The target is a DUF5596 domain-containing protein from Micrococcaceae, and the sequence here may be just one domain of it. Its site is mostly helical, with small and nonpolar side chains bordered by charged residues and loops.

Target sequence: MIPHTAVSHELTLDYLDVAPEDRAGCLPLLEGPISPTAAVVQDYLAARLGSPDDSVPELGTATLPVTERDWLAAMLRFVPALLEWHARKDIPDAVTRDTLADFGRQMAINRRVHGSFGMDTYKWLTHVFAGRIFQLGRLQYLIHQPAAAIPGVSDGEWILGVHIPEGGGLSTVAVAESLAAAVPFFATHFPDQPVATANCESWLLDPYLAANIDEWSNIHRFAALFTPYGEPRDEPSDAVYFTFRTRSMDHLDELPRATALQRLVLDRIAAGGTWQLGFGYLVLPR

The starting binder is an 83-residue minibinder: MNYDEWTREELIFMAEILLKMLEKAQKGKGHDDDIDELIEATEEKIEEVISGSSSGDDDENTKELAALLKQLVAVFKEMDDDF

In silico complex, binder last:
Amino acid sequence: MIPHTAVSHELTLDYLDVAPEDRAGCLPLLEGPISPTAAVVQDYLAARLGSPDDSVPELGTATLPVTERDWLAAMLRFVPALLEWHARKDIPDAVTRDTLADFGRQMAINRRVHGSFGMDTYKWLTHVFAGRIFQLGRLQYLIHQPAAAIPGVSDGEWILGVHIPEGGGLSTVAVAESLAAAVPFFATHFPDQPVATANCESWLLDPYLAANIDEWSNIHRFAALFTPYGEPRDEPSDAVYFTFRTRSMDHLDELPRATALQRLVLDRIAAGGTWQLGFGYLVLPR
Amino acid sequence: MNYDEWTREELIFMAEILLKMLEKAQKGKGHDDDIDELIEATEEKIEEVISGSSSGDDDENTKELAALLKQLVAVFKEMDDDF
């Protein structure tokens, strides 16, 4: 009996939801012998799959550095192993597809932000390739341990990190349905890592935003789910990135001011203010 | 989404989420008596499902909570916007 190795390049790219514009760049990374530096990444991915350790160490050495291209080549080639692991964990195929689609989404974002093929966010994708993050409807859930103290949460306790993938709105019903789906999903598939708390680290939790945006907006209602904890951290690039899809802080005067949110973001920066990464937690049913 | 197939625990949590989001929002249009009645009915039904005491039939209370949840969902669908 031979396990079928026929996860084709096309099926791999389909699961990852790689846009047509990016497929030509991906195909050479799937072909031929793996380079020594991409093999370092491949070994890392194999060691981390299903592991509770979520660290992403610097791979390679000064004389043999690991590049973004090495990460992409290793990740593309690792998809068959990841699919097999998902199947062994009884993950529904629809959830697998929604989760792996983050790869193609990050590539499309890279084209929009940088104008080129690539993925400057590849370290984020290590959560996908470790089997530690899942997209359940509108939101993504990272099973991890708290990095800072959260009220009522023990050090070393497992929690769900709530993340908001780009694309679509932040519909109140979609958010609620996603959260409701996450509880039984993790109880079923990760029973040895019970969770009672979710956390969110986002500029959407900046208190200034809550004080200055309409209380009926989807953003305000999302933020209202969380109880603040810890100290907010200055991160104005997040507000600019998510509002305008640019990482440059040098050309803000060229950005549109068509929406109230766009004007709010730019006006605060122009007045010498900043935008903060906020931290919030939400209690889950046990 | 077919809330009739959800467990009582799923229905309770989603209803609590939606109520929390509604309670935290400021009044944009003033009080709507129909929305206030829906909030109160949902809060009461959640307590009845948790306690199992009012109807003597947990299955019936769960079905009624699912129906109230559908009404809450309809309210939010009319109110949703994107940022």

The binder's first helix lies along target residues Ala176, Leu179, Ala180 and Leu225, while its third helix and tail sit near target Thr172, Trp216 and Arg221. Every structure and outcome here is computed, with each ranking taken from a prediction of the interface rather than an experiment. Each mutant is made from the running best, initially the starting design, and compared with it.

M14A ranks far lower than the start. Binder Met14, in the first helix, rests against target Ala176 and Glu177, whereas alanine only grazes Ala176 and Ala180. An alanine on the target offers little surface of its own, so the binder probably needs a longer side chain to close the gap.

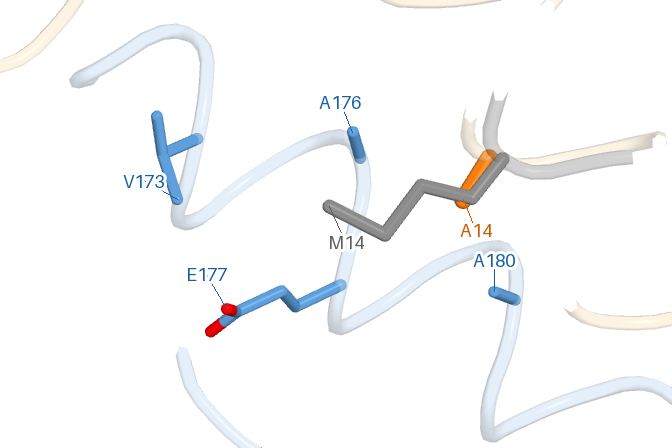
M14A beside target Ala176, Glu177 and Ala180, with the old side chain in gray, the new one in orange and target residues in blue. Each close-up shows one of several predicted models, with close polar atoms joined by dashes; the text follows the consensus of the predictions, so the two can differ.

With D80E, the ranking is about level. Asp80, in the binder's tail, hydrogen-bonds to target Ser171 and Thr172 and forms a salt bridge with Arg221. The longer glutamate keeps only the bond to the Thr172 backbone. Losing the rest has no clear cost, which suggests that this exact network is dispensable.

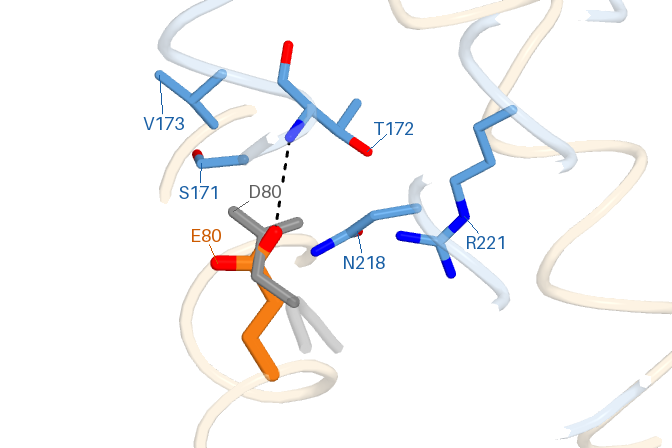
D80E with target Ser171, Thr172 and Arg221.

K27F also leaves the ranking essentially unchanged. Lys27, in the binder's first helix, has no consistent partner on the target. Phenylalanine reaches target Trp216, and binder Asp81 gains a hydrogen bond to Asn218. Two aromatic rings can pair well, but here the added contact brings no evident benefit.

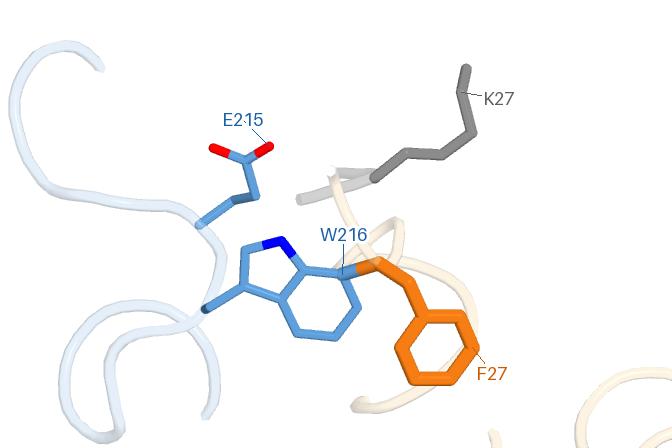
K27F near target Glu215 and Trp216.

I17P drops the design far lower. Binder Ile17 sits among target Ala176, Leu179 and Leu225, and with proline the model cannot place the binder reliably. Proline lacks the backbone NH that a helix needs, so the change may distort the first helix as well as remove a hydrophobic contact.

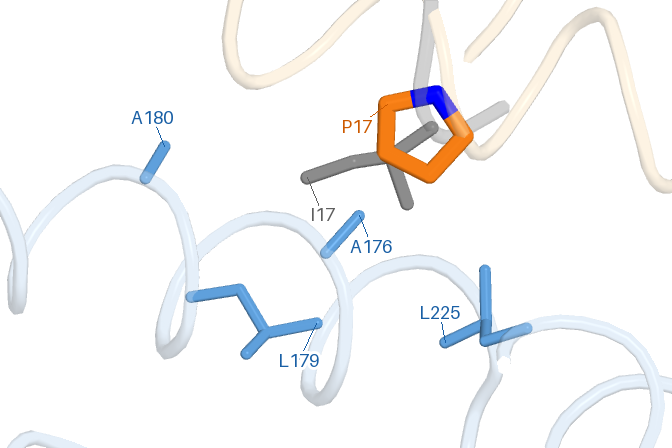
I17P, laid onto the earlier design's pose, with target Ala176, Leu179 and Leu225.

Combining M14K and I17L likewise ranks far lower. The original binder residues together cover target Ala176, Glu177, Leu179 and Leu225, but the mutant's placement is too uncertain to read new contacts from. Lysine brings a charge to a partly nonpolar patch, and leucine branches differently from isoleucine. Either or both could be responsible.

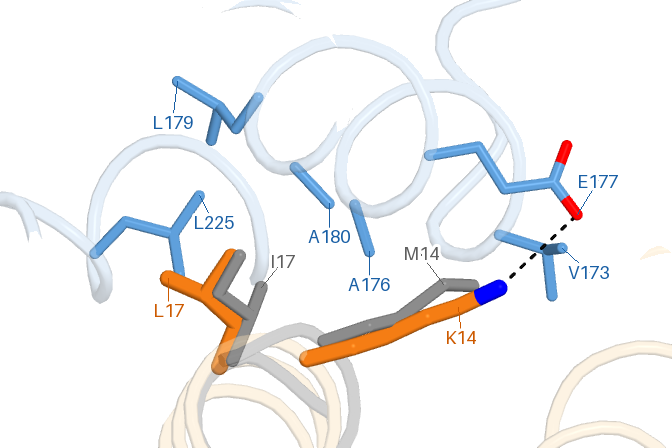
M14K and I17L with target Ala176, Glu177, Leu179 and Leu225.

K24R ranks higher and becomes the running best. At this position in the binder's first helix, both lysine and arginine lie against target Ala224. Arginine keeps the positive charge and has a broader, flatter tip that might fit better, but the contacts don't explain the gain.

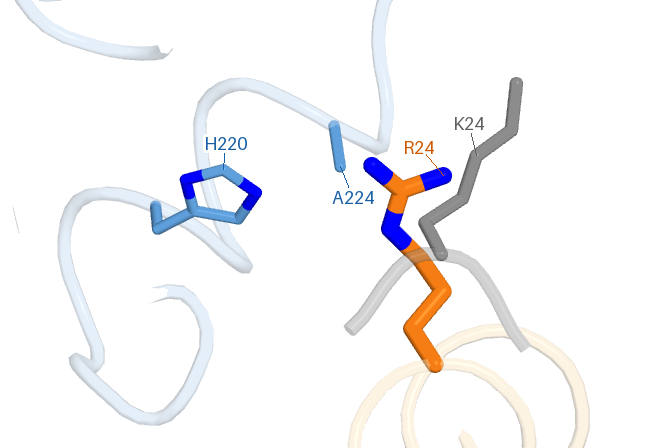
K24R beside target His220 and Ala224.

On that background, F83W comes out roughly even. Phe83, the binder's terminal residue, touches target Trp216 in the running best, while tryptophan finds no lasting contact. Elsewhere, binder Arg24 gains a hydrogen bond to target His220. Phe83 had different partners in the starting design, Ile219 and Leu261, so this end of the chain is probably loosely held.

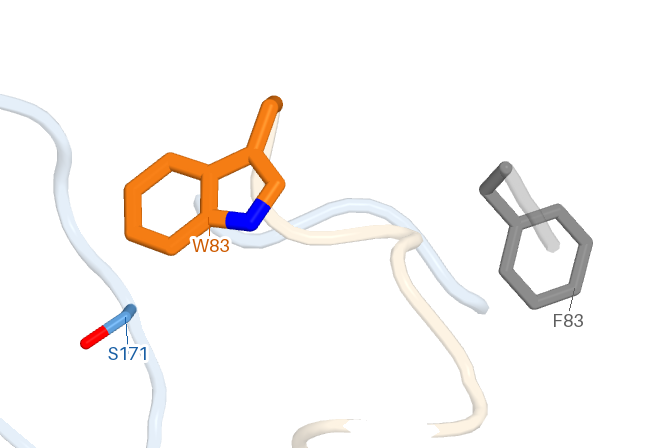
F83W near target Ser171, with the old binder laid onto the new pose.

The F13N mutant ranks far lower. Binder Phe13, in the first helix, spans a hydrophobic patch of target Leu179, Ala180, Val183, Leu284 and Pro285. Asparagine keeps only Ala180 and Pro285. Nearby, binder Trp6 loses Ala180 and Glu10 loses Pro184, although Arg24 gains a hydrogen bond to the Ala224 backbone. A small polar amide seems a poor substitute for a ring covering this much nonpolar surface.

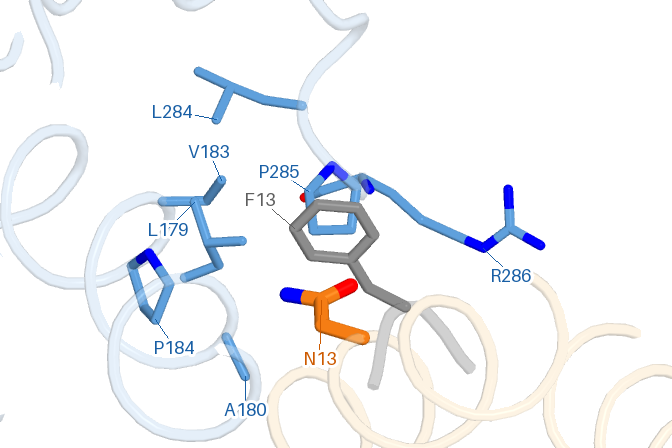
F13N with target Leu179, Ala180, Val183, Leu284 and Pro285.

V73I together with F83V falls far lower too. In the binder's third helix, isoleucine touches target Val173 just as valine did. Val83 loses the contact with Trp216, and binder Lys29 gains a salt bridge to target Asp214. F83W gave up Trp216 without a penalty, so that loss is an unconvincing explanation. Crowding at position 73 is possible, but neither change is tested alone.

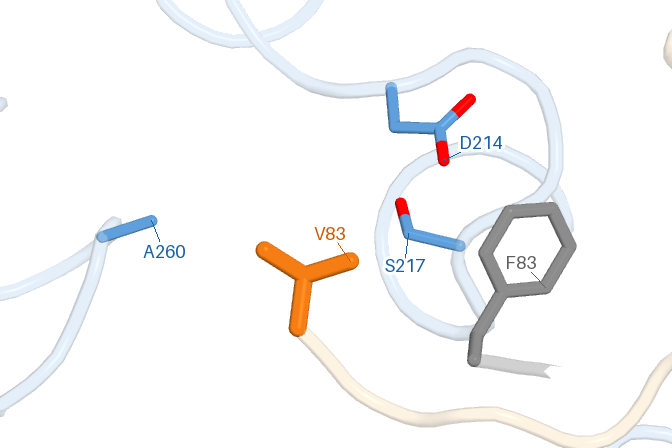
F83V near target Asp214, Ser217 and Ala260, with the old binder laid onto the new pose.

Pairing F13Y with A25S gives a lower rank. Binder Tyr13 still meets target Ala180, Val183 and Pro285, but loses Leu179 and Leu284, perhaps because its hydroxyl sits badly in a nonpolar patch. Further along the helix, Ser25 keeps alanine's contact with target Trp216 and adds a hydrogen bond to Arg221. The lost leucine contacts are a plausible cause, though the two changes can't be separated.

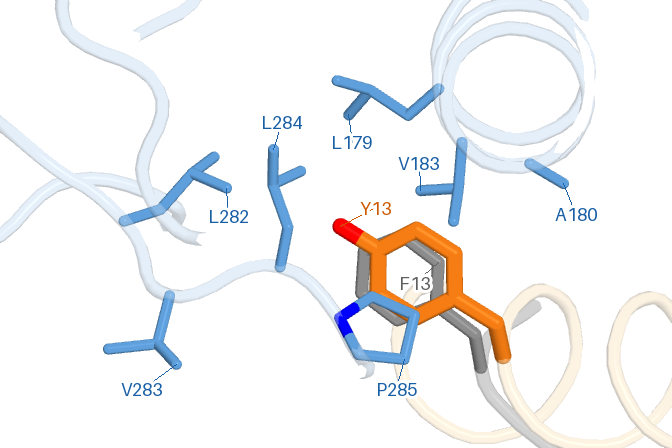
F13Y with target Leu179, Val183, Leu284 and Pro285.

F13M plus F76M ranks lower. Binder Met13 also misses target Leu179 and Leu284. In the third helix, Phe76 lies against target Thr172, Val173 and Arg221, and methionine retains only Thr172. Both changes trade a broad, rigid ring for a flexible chain, and either could contribute to the decline.

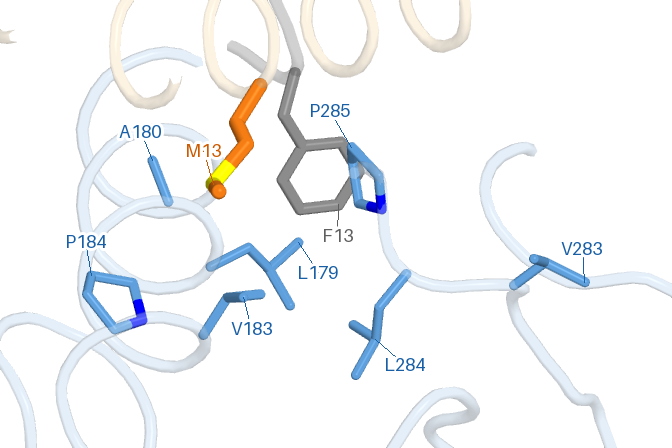
F13M with target Leu179, Val183, Leu284 and Pro285.

E10Q with M14Q also lands lower. Binder Gln10 shifts from target Pro184 to Ala180 and hydrogen-bonds to its backbone. Gln14 stays against Ala176 and Glu177 and adds bonds to the backbones of Val173 and Glu177. Meanwhile, binder Phe13 loses Val183, Ile17 loses Leu179, and Leu18 moves from Ala176 to Val173. The new hydrogen bonds apparently fail to pay for the disturbed hydrophobic packing.

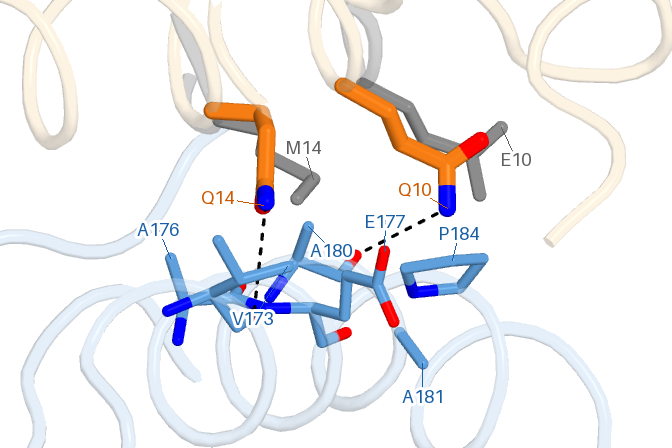
E10Q and M14Q with target Val173, Ala176, Glu177, Ala180 and Pro184.

On its own, F13L ranks lower. Leucine keeps target Ala180, Val183 and Pro285 but, like every other replacement for binder Phe13, loses Leu179 and Leu284. Binder Trp6 and Glu10 also slip off Ala180 and Pro184, respectively. Hydrophobicity probably helps, since leucine does less harm than asparagine, but the ring's size and shape seem to matter too.

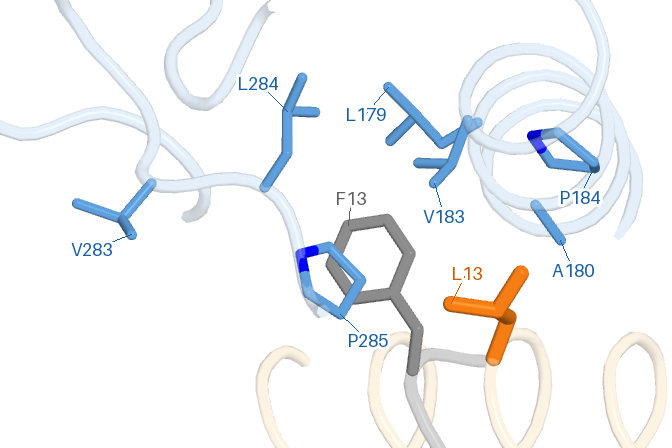
F13L with target Leu179, Val183, Leu284 and Pro285.

M14Q alone ranks far lower. Glutamine touches target Ala176 but no longer Glu177. Binder Tyr3 loses its hydrogen bond to Glu177, Glu10 loses Pro184, and Phe13 loses Val183. Glutamine is about as long as methionine, so together with M14A this suggests that the position needs both reach and nonpolar character. The milder drop alongside E10Q hints that Gln10 partly compensates.

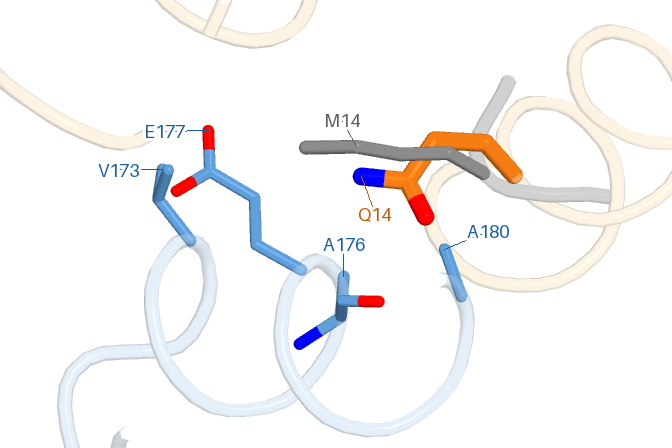
M14Q with target Ala176 and Glu177.

The double change D80Y and F83H ranks lower. Binder Tyr80 replaces the salt bridge to target Arg221 with a hydrogen bond from its own backbone, and His83 does not hold Phe83's contact with Trp216. Binder Asp81 takes over the salt bridge and reaches Ser171 and Thr172, while Ala25 and Met79 both lose Trp216. The tail appears to rearrange at the expense of packing around that tryptophan.

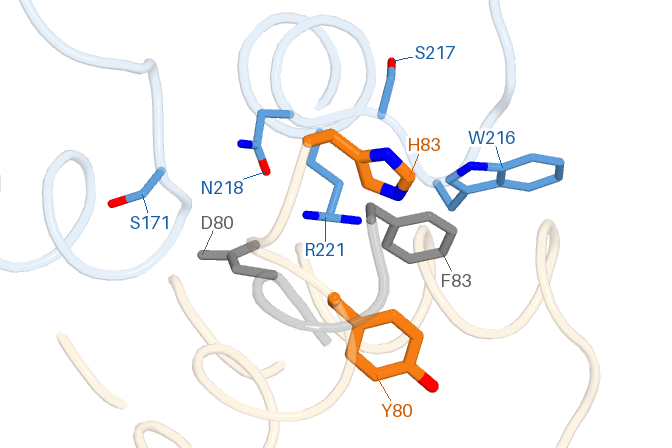
D80Y and F83H with target Ser171, Trp216 and Arg221.

K29W with D80L ends up far lower. Binder Trp29, in the first helix, touches target Trp216 as lysine did. Leu80 gives up the Arg221 salt bridge and moves against Trp216, while binder Met79 loses that contact. D80E lost the bridge harmlessly on the starting design, so crowding around Trp216 or removal of the acidic group may matter more. Neither change can take the blame alone.

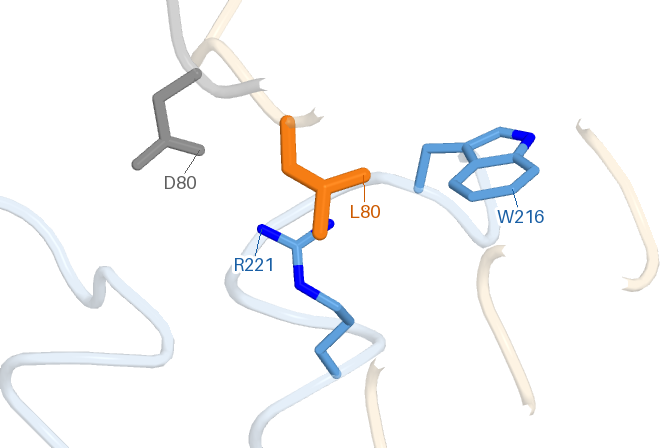
D80L with target Trp216 and Arg221, with the old binder laid onto the new pose.

E9Q combined with G28R ranks higher and becomes the running best. Both lie in the binder's first helix. Glu9 has no regular target contact, and Gln9 only brushes Val183, Pro285 and Arg286. Gly28 merely skims target Glu215, whereas Arg28 lies against Glu215 and Trp216 and forms a salt bridge with Glu215. Binder Arg24 also gains a hydrogen bond to His220. Arginine suits an acid beside an aromatic ring, offering both positive charge and a long surface for packing, but its share of the gain is not isolated from E9Q.

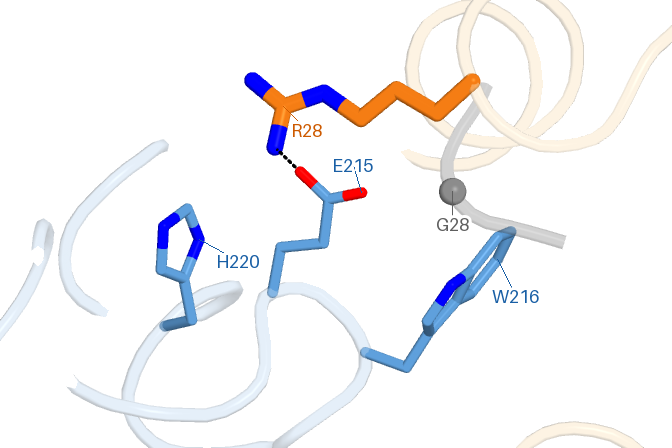
G28R with target Glu215, Trp216 and His220.

The best design overall carries E9Q, K24R and G28R. It ranks far higher than the start, and its interface is predicted with confidence.

Final sequence: MNYDEWTRQELIFMAEILLKMLERAQKRKGHDDDIDELIEATEEKIEEVISGSSSGDDDENTKELAALLKQLVAVFKEMDDDF

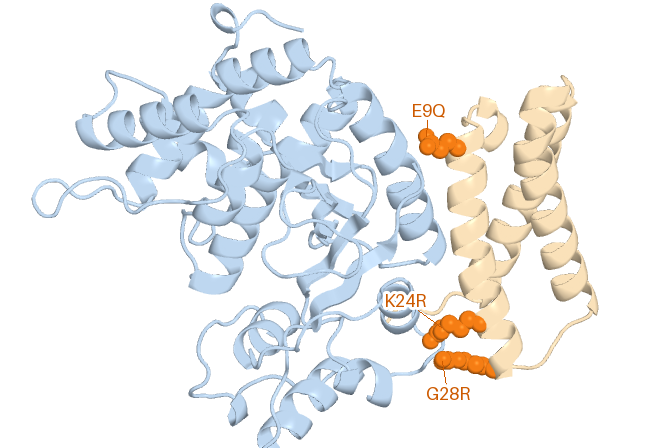
The final complex, with the target in pale blue, the binder in pale orange and the side chains that differ from the start as orange spheres.

For this target, the predictions favor a binder helix with a closely fitted hydrophobic face. Position 13 does best as phenylalanine, reaching target Leu179 and Leu284, and position 14 as methionine, long and nonpolar against Ala176 and Glu177. Ile17 continues that face over Ala176 and Leu179, and is best kept, although its only lone replacement was proline. Further along, the predictions favor arginine at 24, beside target His220 and Ala224, and arginine at 28, beside Glu215 and Trp216, the latter tested only with Gln9.

The evidence for the third helix and tail is less direct. The best design keeps Val73 on target Val173, Phe76 on Thr172, Met79 on Trp216 and Asp80 paired with Arg221. Glutamate at 80 and tryptophan at 83 are each tolerated.

The predictions disfavor small or polar residues at 13 and 14, proline within the first helix, and combinations that put a bulky uncharged residue at 80. They also give little reason to trade hydrophobic packing for extra hydrogen bonds, or to add an aromatic ring simply because it can reach target Trp216.